# Trial notes on a nanobody against an SMI1/KNR4 family protein

The target is an SMI1/KNR4 family protein from Ruminococcus; the sequence shown may be one domain of it.

Target sequence: MNKVIELIQQRSYGAYRLCPPLEEPQLSQAMTMLPNDLLEILKVSNGILELMTHPKANDGKPFVIGSILYPFDEIVSQTKVFNELYAVEGIVFAGNGAGGYFVIRPDGNIYLYEYVGEEGEYYAEDIIGYISKHYG

Starting nanobody, numbered sequentially along the chain: DVQLVESGGGLVQPGGSLRLSCAASESLSRFNVLAWYRQGPGEQRELVAVINSGDETLYADSVKGRFTISRDNAKNMVYLLMSNLRPEDTAVYYCNRYEKGPWGQGTQVTVSS

Predicted starting complex, target first:
């Protein structure tokens, strides 16, 4: 099992949902675009949904509030938006739910970009670190 | 930072309807969820309705079947259509990014005969 998915399972209070694996024709495109560790996750689950519960809503049942990791088509579209907004090379693989972007830059590290016109802040060494810090 | 500005509140009789609006300063596509909250006199702020990026909706049990949240991405607007209003719906209503601050000034809804 992929280490990132194992970590999410260990830390989640049942607050995630896996998606079908990334398949052709998008898989070939992803192989040319994405870092290996992100690609390997998408080959198991094309995106990972974030769920929330509220005791006084939806009979306490889970509700999708976003993505722990974007599916490939969202990575492509959000990376395009990010490049236009920040003029920085990187791959957007998740958001913080409030307009911020988690970005893998060419150095392989993960940065958080919250405010247009400001530098991104180092967030984590890799996707494991992102999960540990943001969802810990 | 994103600004969310609430409007459309007012005085309405029980059983009436009202539509609240929330104007966003940035594209709604950047947000996973948008939500309406309310705070009645002497009460804590409570969740009313949520809409996610896939247009799925969630409602507090107290308003389910009476209120409808929606959005219009082309206009950068989120709406709360309230029908069959009751005095206990009296509150200041707030639009927010699902429990993310800061909070705006809100819009007052008063339901009284």
């Amino acid at each position: 099992m992929n280490k990132v998915i194992e970590l999410i399972q260990q830390r989640s209070y049942g607050a995630y949902r896996l998606c079908p694996p990334l398949e052709e024709p998008q898989l070939s495109q992803a192989m040319t675009m994405l870092p290996n560790d992100l690609l390997e996750i998408l080959k198991v689950s094309n995106g990972i949904l974030e769920l929330m519960t509220h005791p006084k809503a939806n009979d306490g049942k889970p509700f999708v509030i976003g993505s722990i990791l974007y599916p490939f088509d969202e990575i492509v579209s959000q990376t395009k938006v990010f490049n236009e907004l920040y003029a920085v090379e990187g791959i957007v693989f998740a958001g913080n739910g409030a307009g911020g972007y988690f970005v893998i830059r060419p150095d392989g590290n993960i940065y958080l970009y919250e405010y247009v016109g400001e530098e991104g802040e180092y967030y984590a060494e890799d996707i494991i670190g992102y999960i540990s810090k943001h969802y810990g | 930072d994103v600004q969310l500005v609430e409007s459309g509140g007012g005085l309405v009789q029980p059983g009436g309807s009202l539509r609240l609006s929330c104007a966003a300063s940035e594209s709604l596509s950047r947000f996973n969820v948008l939500a309406w909250y309310r705070q009645g006199p002497g009460e804590q702020r409570e969740l009313v309705a949520v809409i996610n990026s896939g247009d799925e909706t969630l409602y507090a049990d107290s308003v389910k079947g009476r209120f409808t949240i929606s959005r219009d991405n082309a206009k950068n607007m989120v709406y709360l259509l309230m029908s069959n209003l009751r005095p206990e719906d009296t509150a200041v209503y707030y639009c927010n990014r699902y429990e993310k601050g800061p909070w705006g000034q809100g819009t007052q809804v008063t339901v009284s005969s």

Every structure and every verdict on binding below is computed, resting on a score of a modelled interface, and none has been measured.

## CDR2, residue 56

Trial 1 makes the mutation Glu56Ile in the starting design. It scores below the start, by a plain margin, so the start remains the current lead. Residue 56 sits in CDR2, the second binding loop of the nanobody. The mutation replaces an acidic, water-loving side chain with a branched, greasy one of moderate size. The model cannot place either version on the target with any assurance, so no contact can be said to be lost or gained. The loss of the negative charge may matter, but the structures do not settle it.

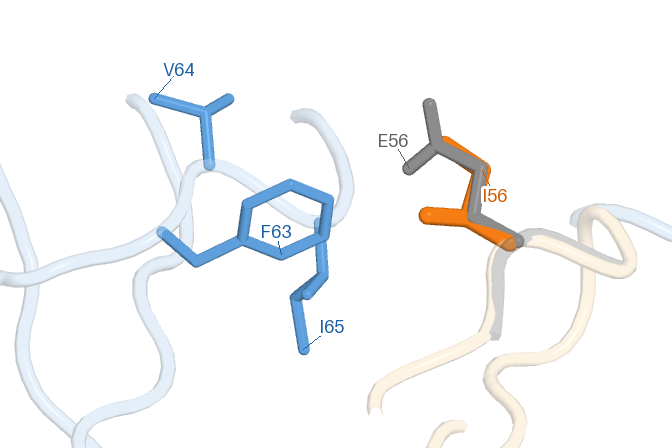
Close-up of Glu56Ile, with the old side chain gray, the new one orange and target residues Phe63, Val64 and Ile65 blue; the old binder is laid onto the new pose. Only one of the repeated predictions is pictured each time, with dashes for its possible hydrogen bonds; the discussion ignores those that don't recur across predictions.

## CDR1, residue 30

Trial 2 makes the mutation Arg30Phe in the starting design. The calculation finds it neutral, about level with the current lead, and it is not carried forward. Residue 30 lies in CDR1, the first binding loop. Arginine is long, flexible and positively charged; phenylalanine is a flat aromatic ring with no charge. That is a drastic change in chemistry for so little change in score. Neither version has a dependable placement, so the contacts offer no explanation.

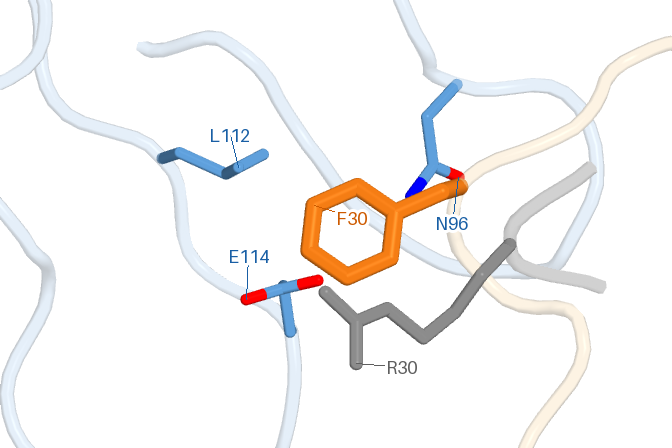
Close-up of Arg30Phe with target residues Asn96, Leu112 and Glu114; the old binder is laid onto the new pose.

Trial 3 makes the mutation Arg30Ser, again in the starting design. It is predicted to be tolerated, with a score about equal to the current lead's, and the start stays in place. Serine keeps some polarity but gives up the arginine's length and charge. As before, the binding pose is too uncertain to say what either side chain does at the interface. With the binder not reliably docked, a flat result says little about what residue 30 would prefer in a settled complex.

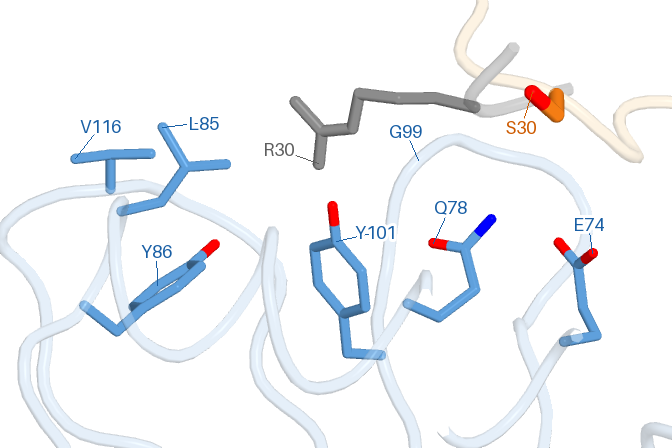
Close-up of Arg30Ser, with nearby target residues including Glu74, Gly99 and Tyr101.

## CDR2, residues 55 to 58

Trial 4 makes the mutation Asp55Gly in the starting design. It scores neither clearly above nor clearly below the current lead, which is kept. Residue 55 is in CDR2, next to Glu56. Glycine removes the whole side chain, and with it a negative charge, and it also makes the backbone more flexible. No trustworthy contact is modelled for the aspartate or for the glycine, so the result cannot be traced to the target surface.

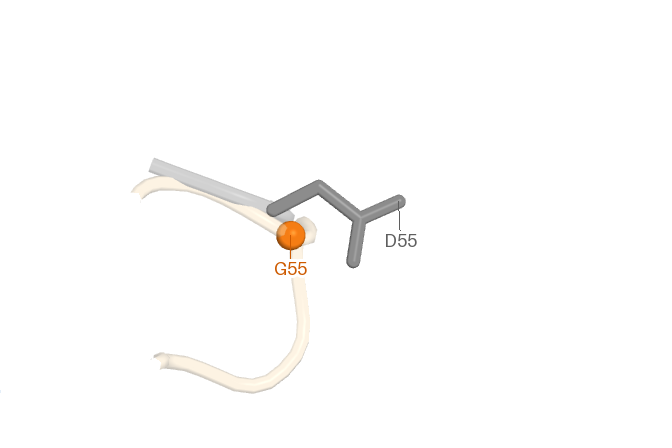
Close-up of Asp55Gly; no target residue is close enough to be drawn.

Trial 5 makes the mutation Thr57Lys in the starting design. It is tolerated by the calculation, roughly matching the current lead without displacing it. Here a small polar side chain in CDR2 becomes a long, positively charged one. The pose is unreliable both before and after, and there is no firm partner for the new charge. Why the swap is neutral remains open.

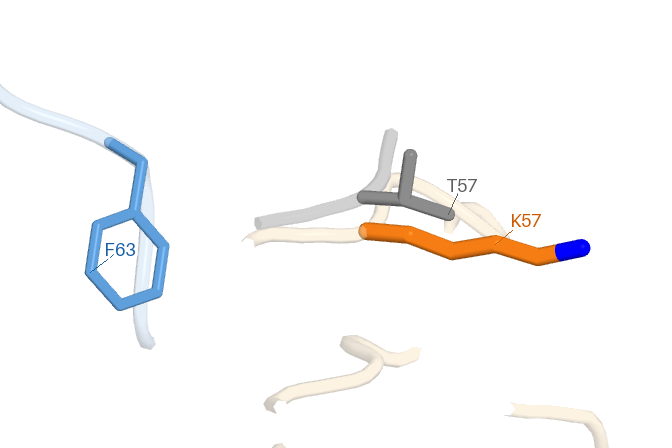
Close-up of Thr57Lys with target residue Phe63.

Trial 6 makes the mutation Leu58Ala in the starting design. It is predicted to be advantageous, scoring plainly above the start, and it becomes the current lead. Leucine 58, in CDR2, has no dependable placement in the start. After the mutation the model does place this residue: the binder's Ala58 rests against Asn58 and Phe63 of the target. Alanine is still nonpolar but much smaller than leucine, and a likely reason for the gain is that this spot has room for only a small side chain.

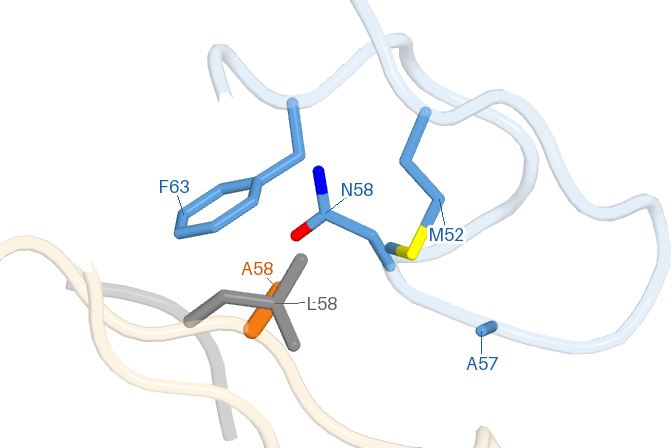
Close-up of Leu58Ala with target residues Met52, Ala57, Asn58 and Phe63.

## Between CDR1 and CDR2

Trial 7 adds the mutation Val33Ala to the current lead, which already carries Ala58. It is favored by the calculation, again by a plain margin, and the double mutant Leu58Ala/Val33Ala becomes the current lead. Residue 33 is in CDR1, where valine touches the target's Ile65. The smaller alanine keeps that nonpolar contact. Elsewhere, the binder's Asp1 gains a hydrogen bond to the target's Tyr115, while the binder's Asp61 loses one to the backbone of the target's Asn58. One bond is traded for another, so the gain may come from an easier fit of the smaller side chain against Ile65.

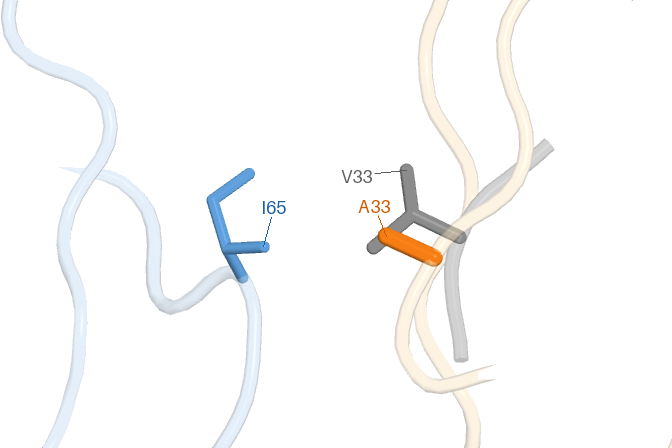
Close-up of Val33Ala with target residue Ile65.

Trial 8 makes the mutation Ala58Leu in the current lead, restoring the original leucine while keeping Ala33. It is disfavored by the calculation, scoring plainly below the lead, and is not kept. Leu58 reaches more of the target than alanine does, touching Ala57 as well as Asn58 and Phe63. But the neighbours pay for it. The binder's Leu47 and Val50 both lose their contact with the target's Met52, and Tyr59 loses a backbone-to-backbone hydrogen bond with the target's Asn58. The likely reading is that leucine's bulk disturbs the surrounding fit.

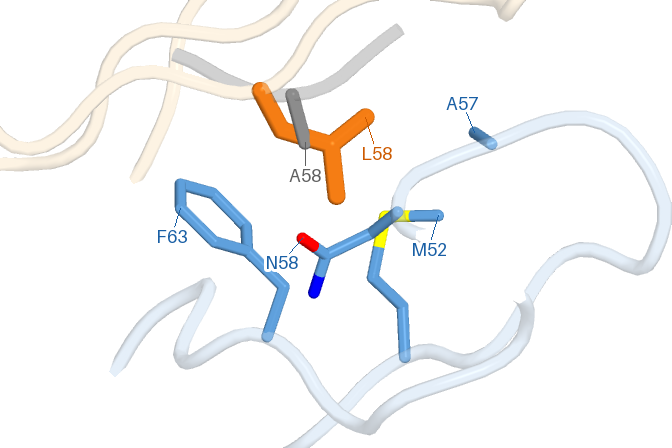
Close-up of Ala58Leu with target residues Met52, Ala57, Asn58 and Phe63.

Trial 9 makes the mutation Arg30Lys in the current lead. It scores plainly above that lead and replaces it, so the design now carries Leu58Ala/Val33Ala/Arg30Lys. With the binder now docked, Arg30 can be seen at the target's Gly99: it touches the glycine, pairs with it backbone to backbone, and its side chain also bonds to the glycine's backbone. Lysine keeps the positive charge, the touch and the backbone pairing, but loses the side-chain bond. Meanwhile Arg97, in CDR3, gains a side-chain hydrogen bond to the backbone of the target's Asn96. That new bond may make up for the lost one, though it does not prove why lysine scores higher.

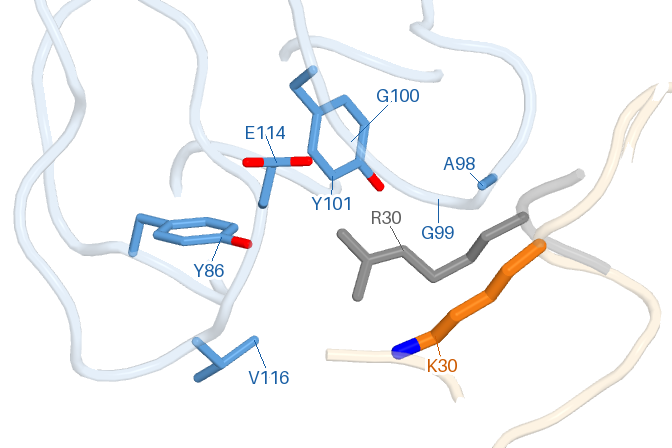
Close-up of Arg30Lys, with nearby target residues including Ala98, Gly99 and Tyr101.

## The flanks of the two loops

Trial 10 makes the mutation Tyr59Leu in the current lead. It is predicted to be damaging, by a plain margin, and the lead is unchanged. Residue 59 is at the end of CDR2. Its backbone pairs with the backbone of the target's Asn58, and that pairing survives the mutation, as expected for a bond that does not use the side chain. What goes is the aromatic ring with its hydroxyl, and, at a distance, the bond from the binder's Arg97 to the backbone of Asn96. The loss of that bond may contribute; no direct target contact by the tyrosine side chain is modelled.

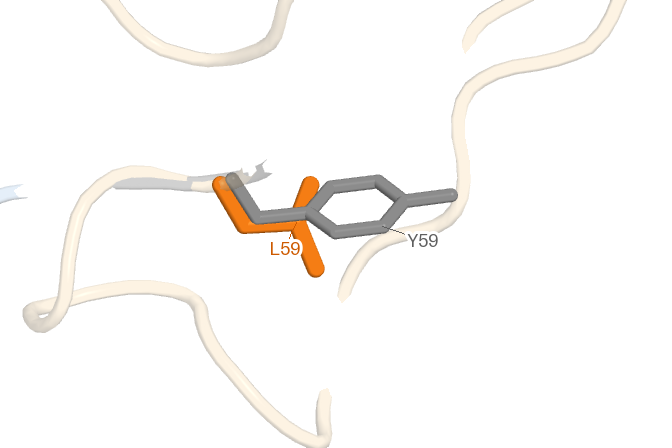
Close-up of Tyr59Leu; no target residue is close enough to be drawn.

Trial 11 makes the mutation Ser29Leu in the current lead. It scores far below the lead and is dropped. Residue 29 is in CDR1, beside Lys30, and neither the small polar serine nor the larger greasy leucine makes a lasting contact with the target. The one listed change is again the loss of the Arg97 bond to the backbone of the target's Asn96. Leucine may disturb the loop indirectly, but the contacts alone do not account for so large a drop.

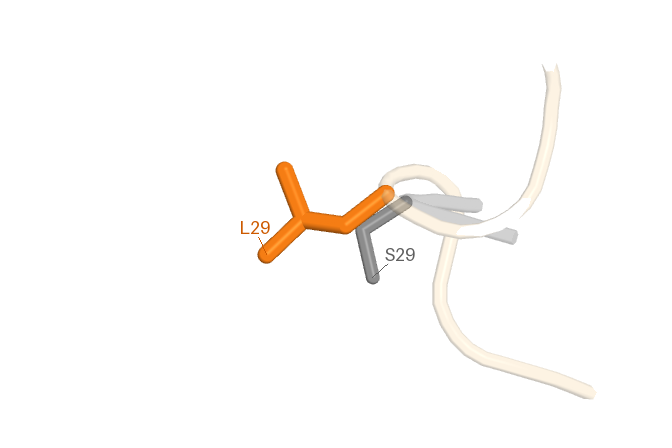
Close-up of Ser29Leu; no target residue is close enough to be drawn.

Trial 12 makes the mutation Ser53Arg in the current lead. The calculation disfavors it strongly, and the lead stands. Serine 53, in CDR2, has no lasting contact with the target. Arginine finds one, a salt bridge with the target's Glu74, a sound match of opposite charges. Yet two other bonds disappear: the backbone pairing of the binder's Lys30 with Gly99, and the bond from Arg97 to the backbone of Asn96. The new salt bridge probably does not repay the loss of both.

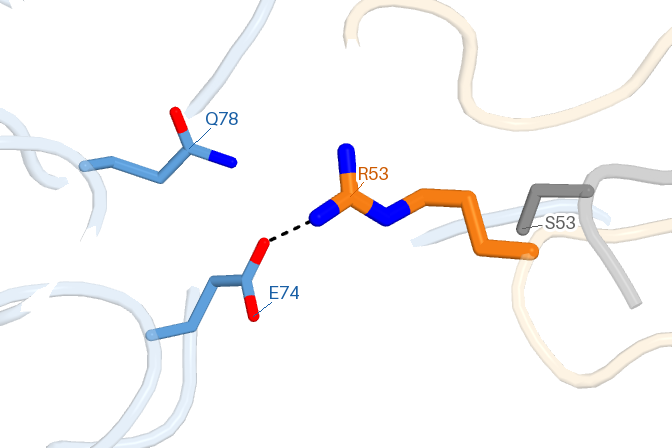
Close-up of Ser53Arg with target residues Glu74 and Gln78.

Trial 13 makes the mutation Lys30Leu in the current lead. It is predicted to be strongly damaging and is not carried forward. Leucine still touches the target's Gly99 and still pairs with it backbone to backbone, so the local contacts look much the same. The positive charge is gone, however, and so is the Arg97 bond to Asn96. That lost bond is a plausible part of the cost. Blaming the missing charge would be less secure, since uncharged residues scored level at this position in the undocked start.

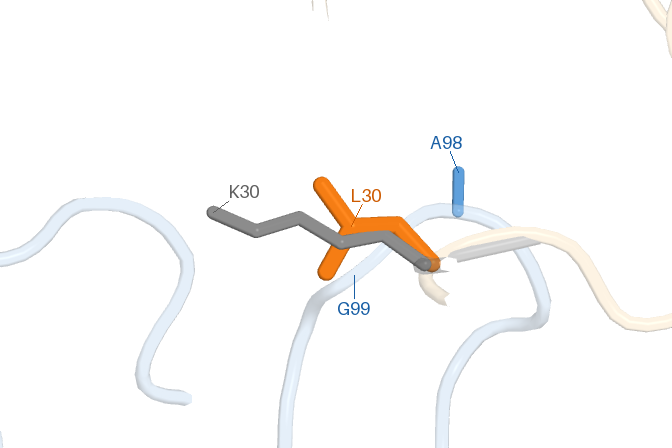
Close-up of Lys30Leu with target residues Ala98 and Gly99.

## The centre of the two loops

Trial 14 makes the mutation Asn52Asp in the current lead. It falls far below the lead in the calculation, and the lead is kept. Asn52, in CDR2, does two jobs: it rests against the target's Phe63, and its side chain hydrogen-bonds to the backbone of Val64. Aspartate is almost the same size but negatively charged, and with it the model no longer places this residue dependably. Since size hardly changes, the added charge is the likely culprit.

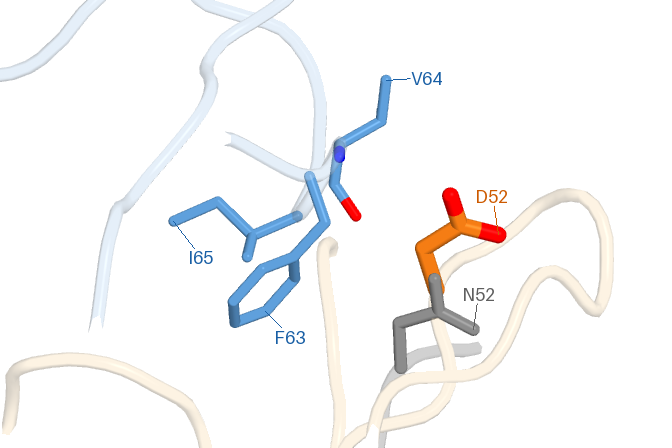
Close-up of Asn52Asp with target residues Phe63, Val64 and Ile65.

Trial 15 makes the mutation Ala33Gly in the current lead. It scores plainly below the lead and is rejected. Alanine's small nonpolar side chain rests on the target's Ile65; glycine has no side chain, and only a marginal contact remains. The binder's Glu26 newly touches Tyr115, but Val50 loses its hold on Met52. The likely reason for the drop is the thinner nonpolar contact in this region.

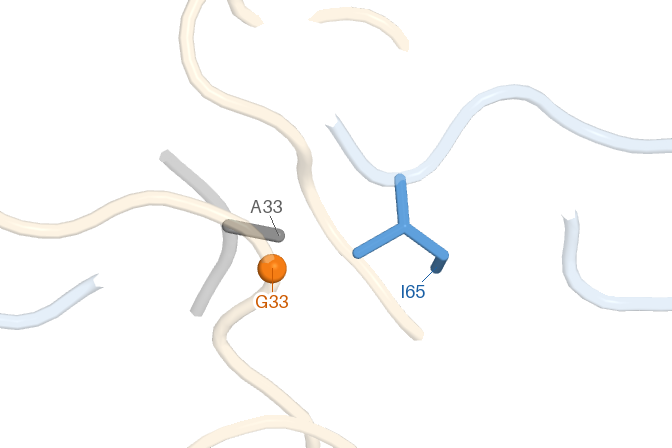
Close-up of Ala33Gly with target residue Ile65.

Trial 16 makes the mutation Ala58Glu in the current lead. It is predicted to be severely damaging, and the lead is retained. Alanine 58 sits against the target's Asn58 and Phe63. Glutamate is longer and negatively charged, and the model loses a dependable placement for it. A bulky, charged group probably suits this small, partly greasy spot badly.

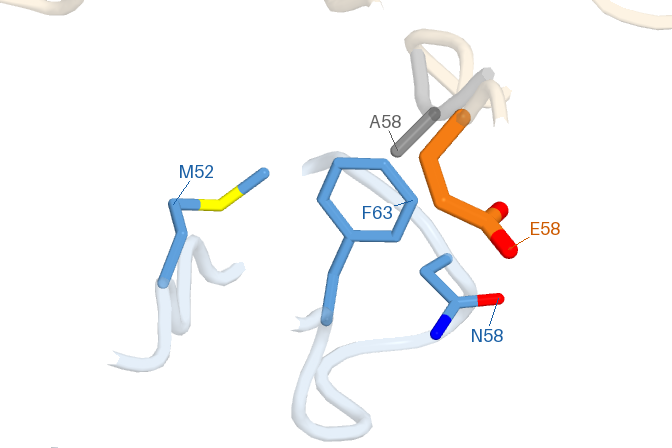
Close-up of Ala58Glu with target residues Met52, Asn58 and Phe63.

## The whole interface

The best design overall is the triple mutant from trial 9, Leu58Ala/Val33Ala/Arg30Lys. It is predicted to be far better than the start, with moderate confidence in its modelled interface.

Final nanobody: DVQLVESGGGLVQPGGSLRLSCAASESLSKFNALAWYRQGPGEQRELVAVINSGDETAYADSVKGRFTISRDNAKNMVYLLMSNLRPEDTAVYYCNRYEKGPWGQGTQVTVSS

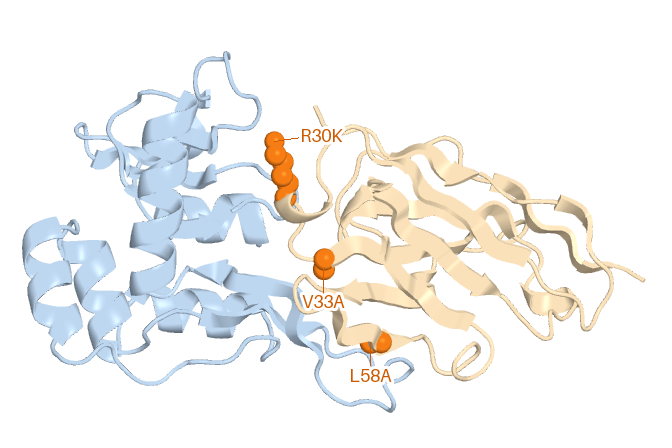
The whole final complex, with the target pale blue, the binder pale orange and the side chains that differ from the start as orange spheres.

The predictions favor a binder that lays small, well-fitted side chains on the target's nonpolar patch of Met52, Phe63 and Ile65. At position 58, that means alanine: leucine scores lower in both backgrounds tried, and glutamate much lower. At position 33, alanine is also preferred, with valine larger than ideal and glycine too bare. Position 52 wants the neutral, polar asparagine, which touches Phe63 and bonds to the backbone of Val64; a negative charge there is best avoided.

Around the target's loop from Asn96 to Gly99, much of the hold comes from hydrogen bonds to the backbone. Lysine is the best choice found at position 30, ahead of arginine and well ahead of leucine, while the level results for phenylalanine and serine come from the undocked start and carry less weight. Arg97's bond to Asn96 is worth protecting: it vanishes in several of the losing trials, though other changes could also be at work in them.

Some positions matter without an obvious contact. The predictions favor keeping serine at 29 and 53 and tyrosine at 59, and they advise against adding bulk or a new salt bridge if the neighbouring bonds are lost in exchange. Glutamate is preferred over isoleucine at 56, though that was tried only before the binder docked reliably.

Other contacts in the final model were never varied, so their value is untested. Lys64 forms a salt bridge with the target's Asp59, a sensible pairing of charges. By contrast, the binder's Asp61 and Glu99 lie near the target's Asp59 and Glu50, where like charges should repel. Asp61 also makes hydrogen bonds there, so any change at that position would have to preserve them.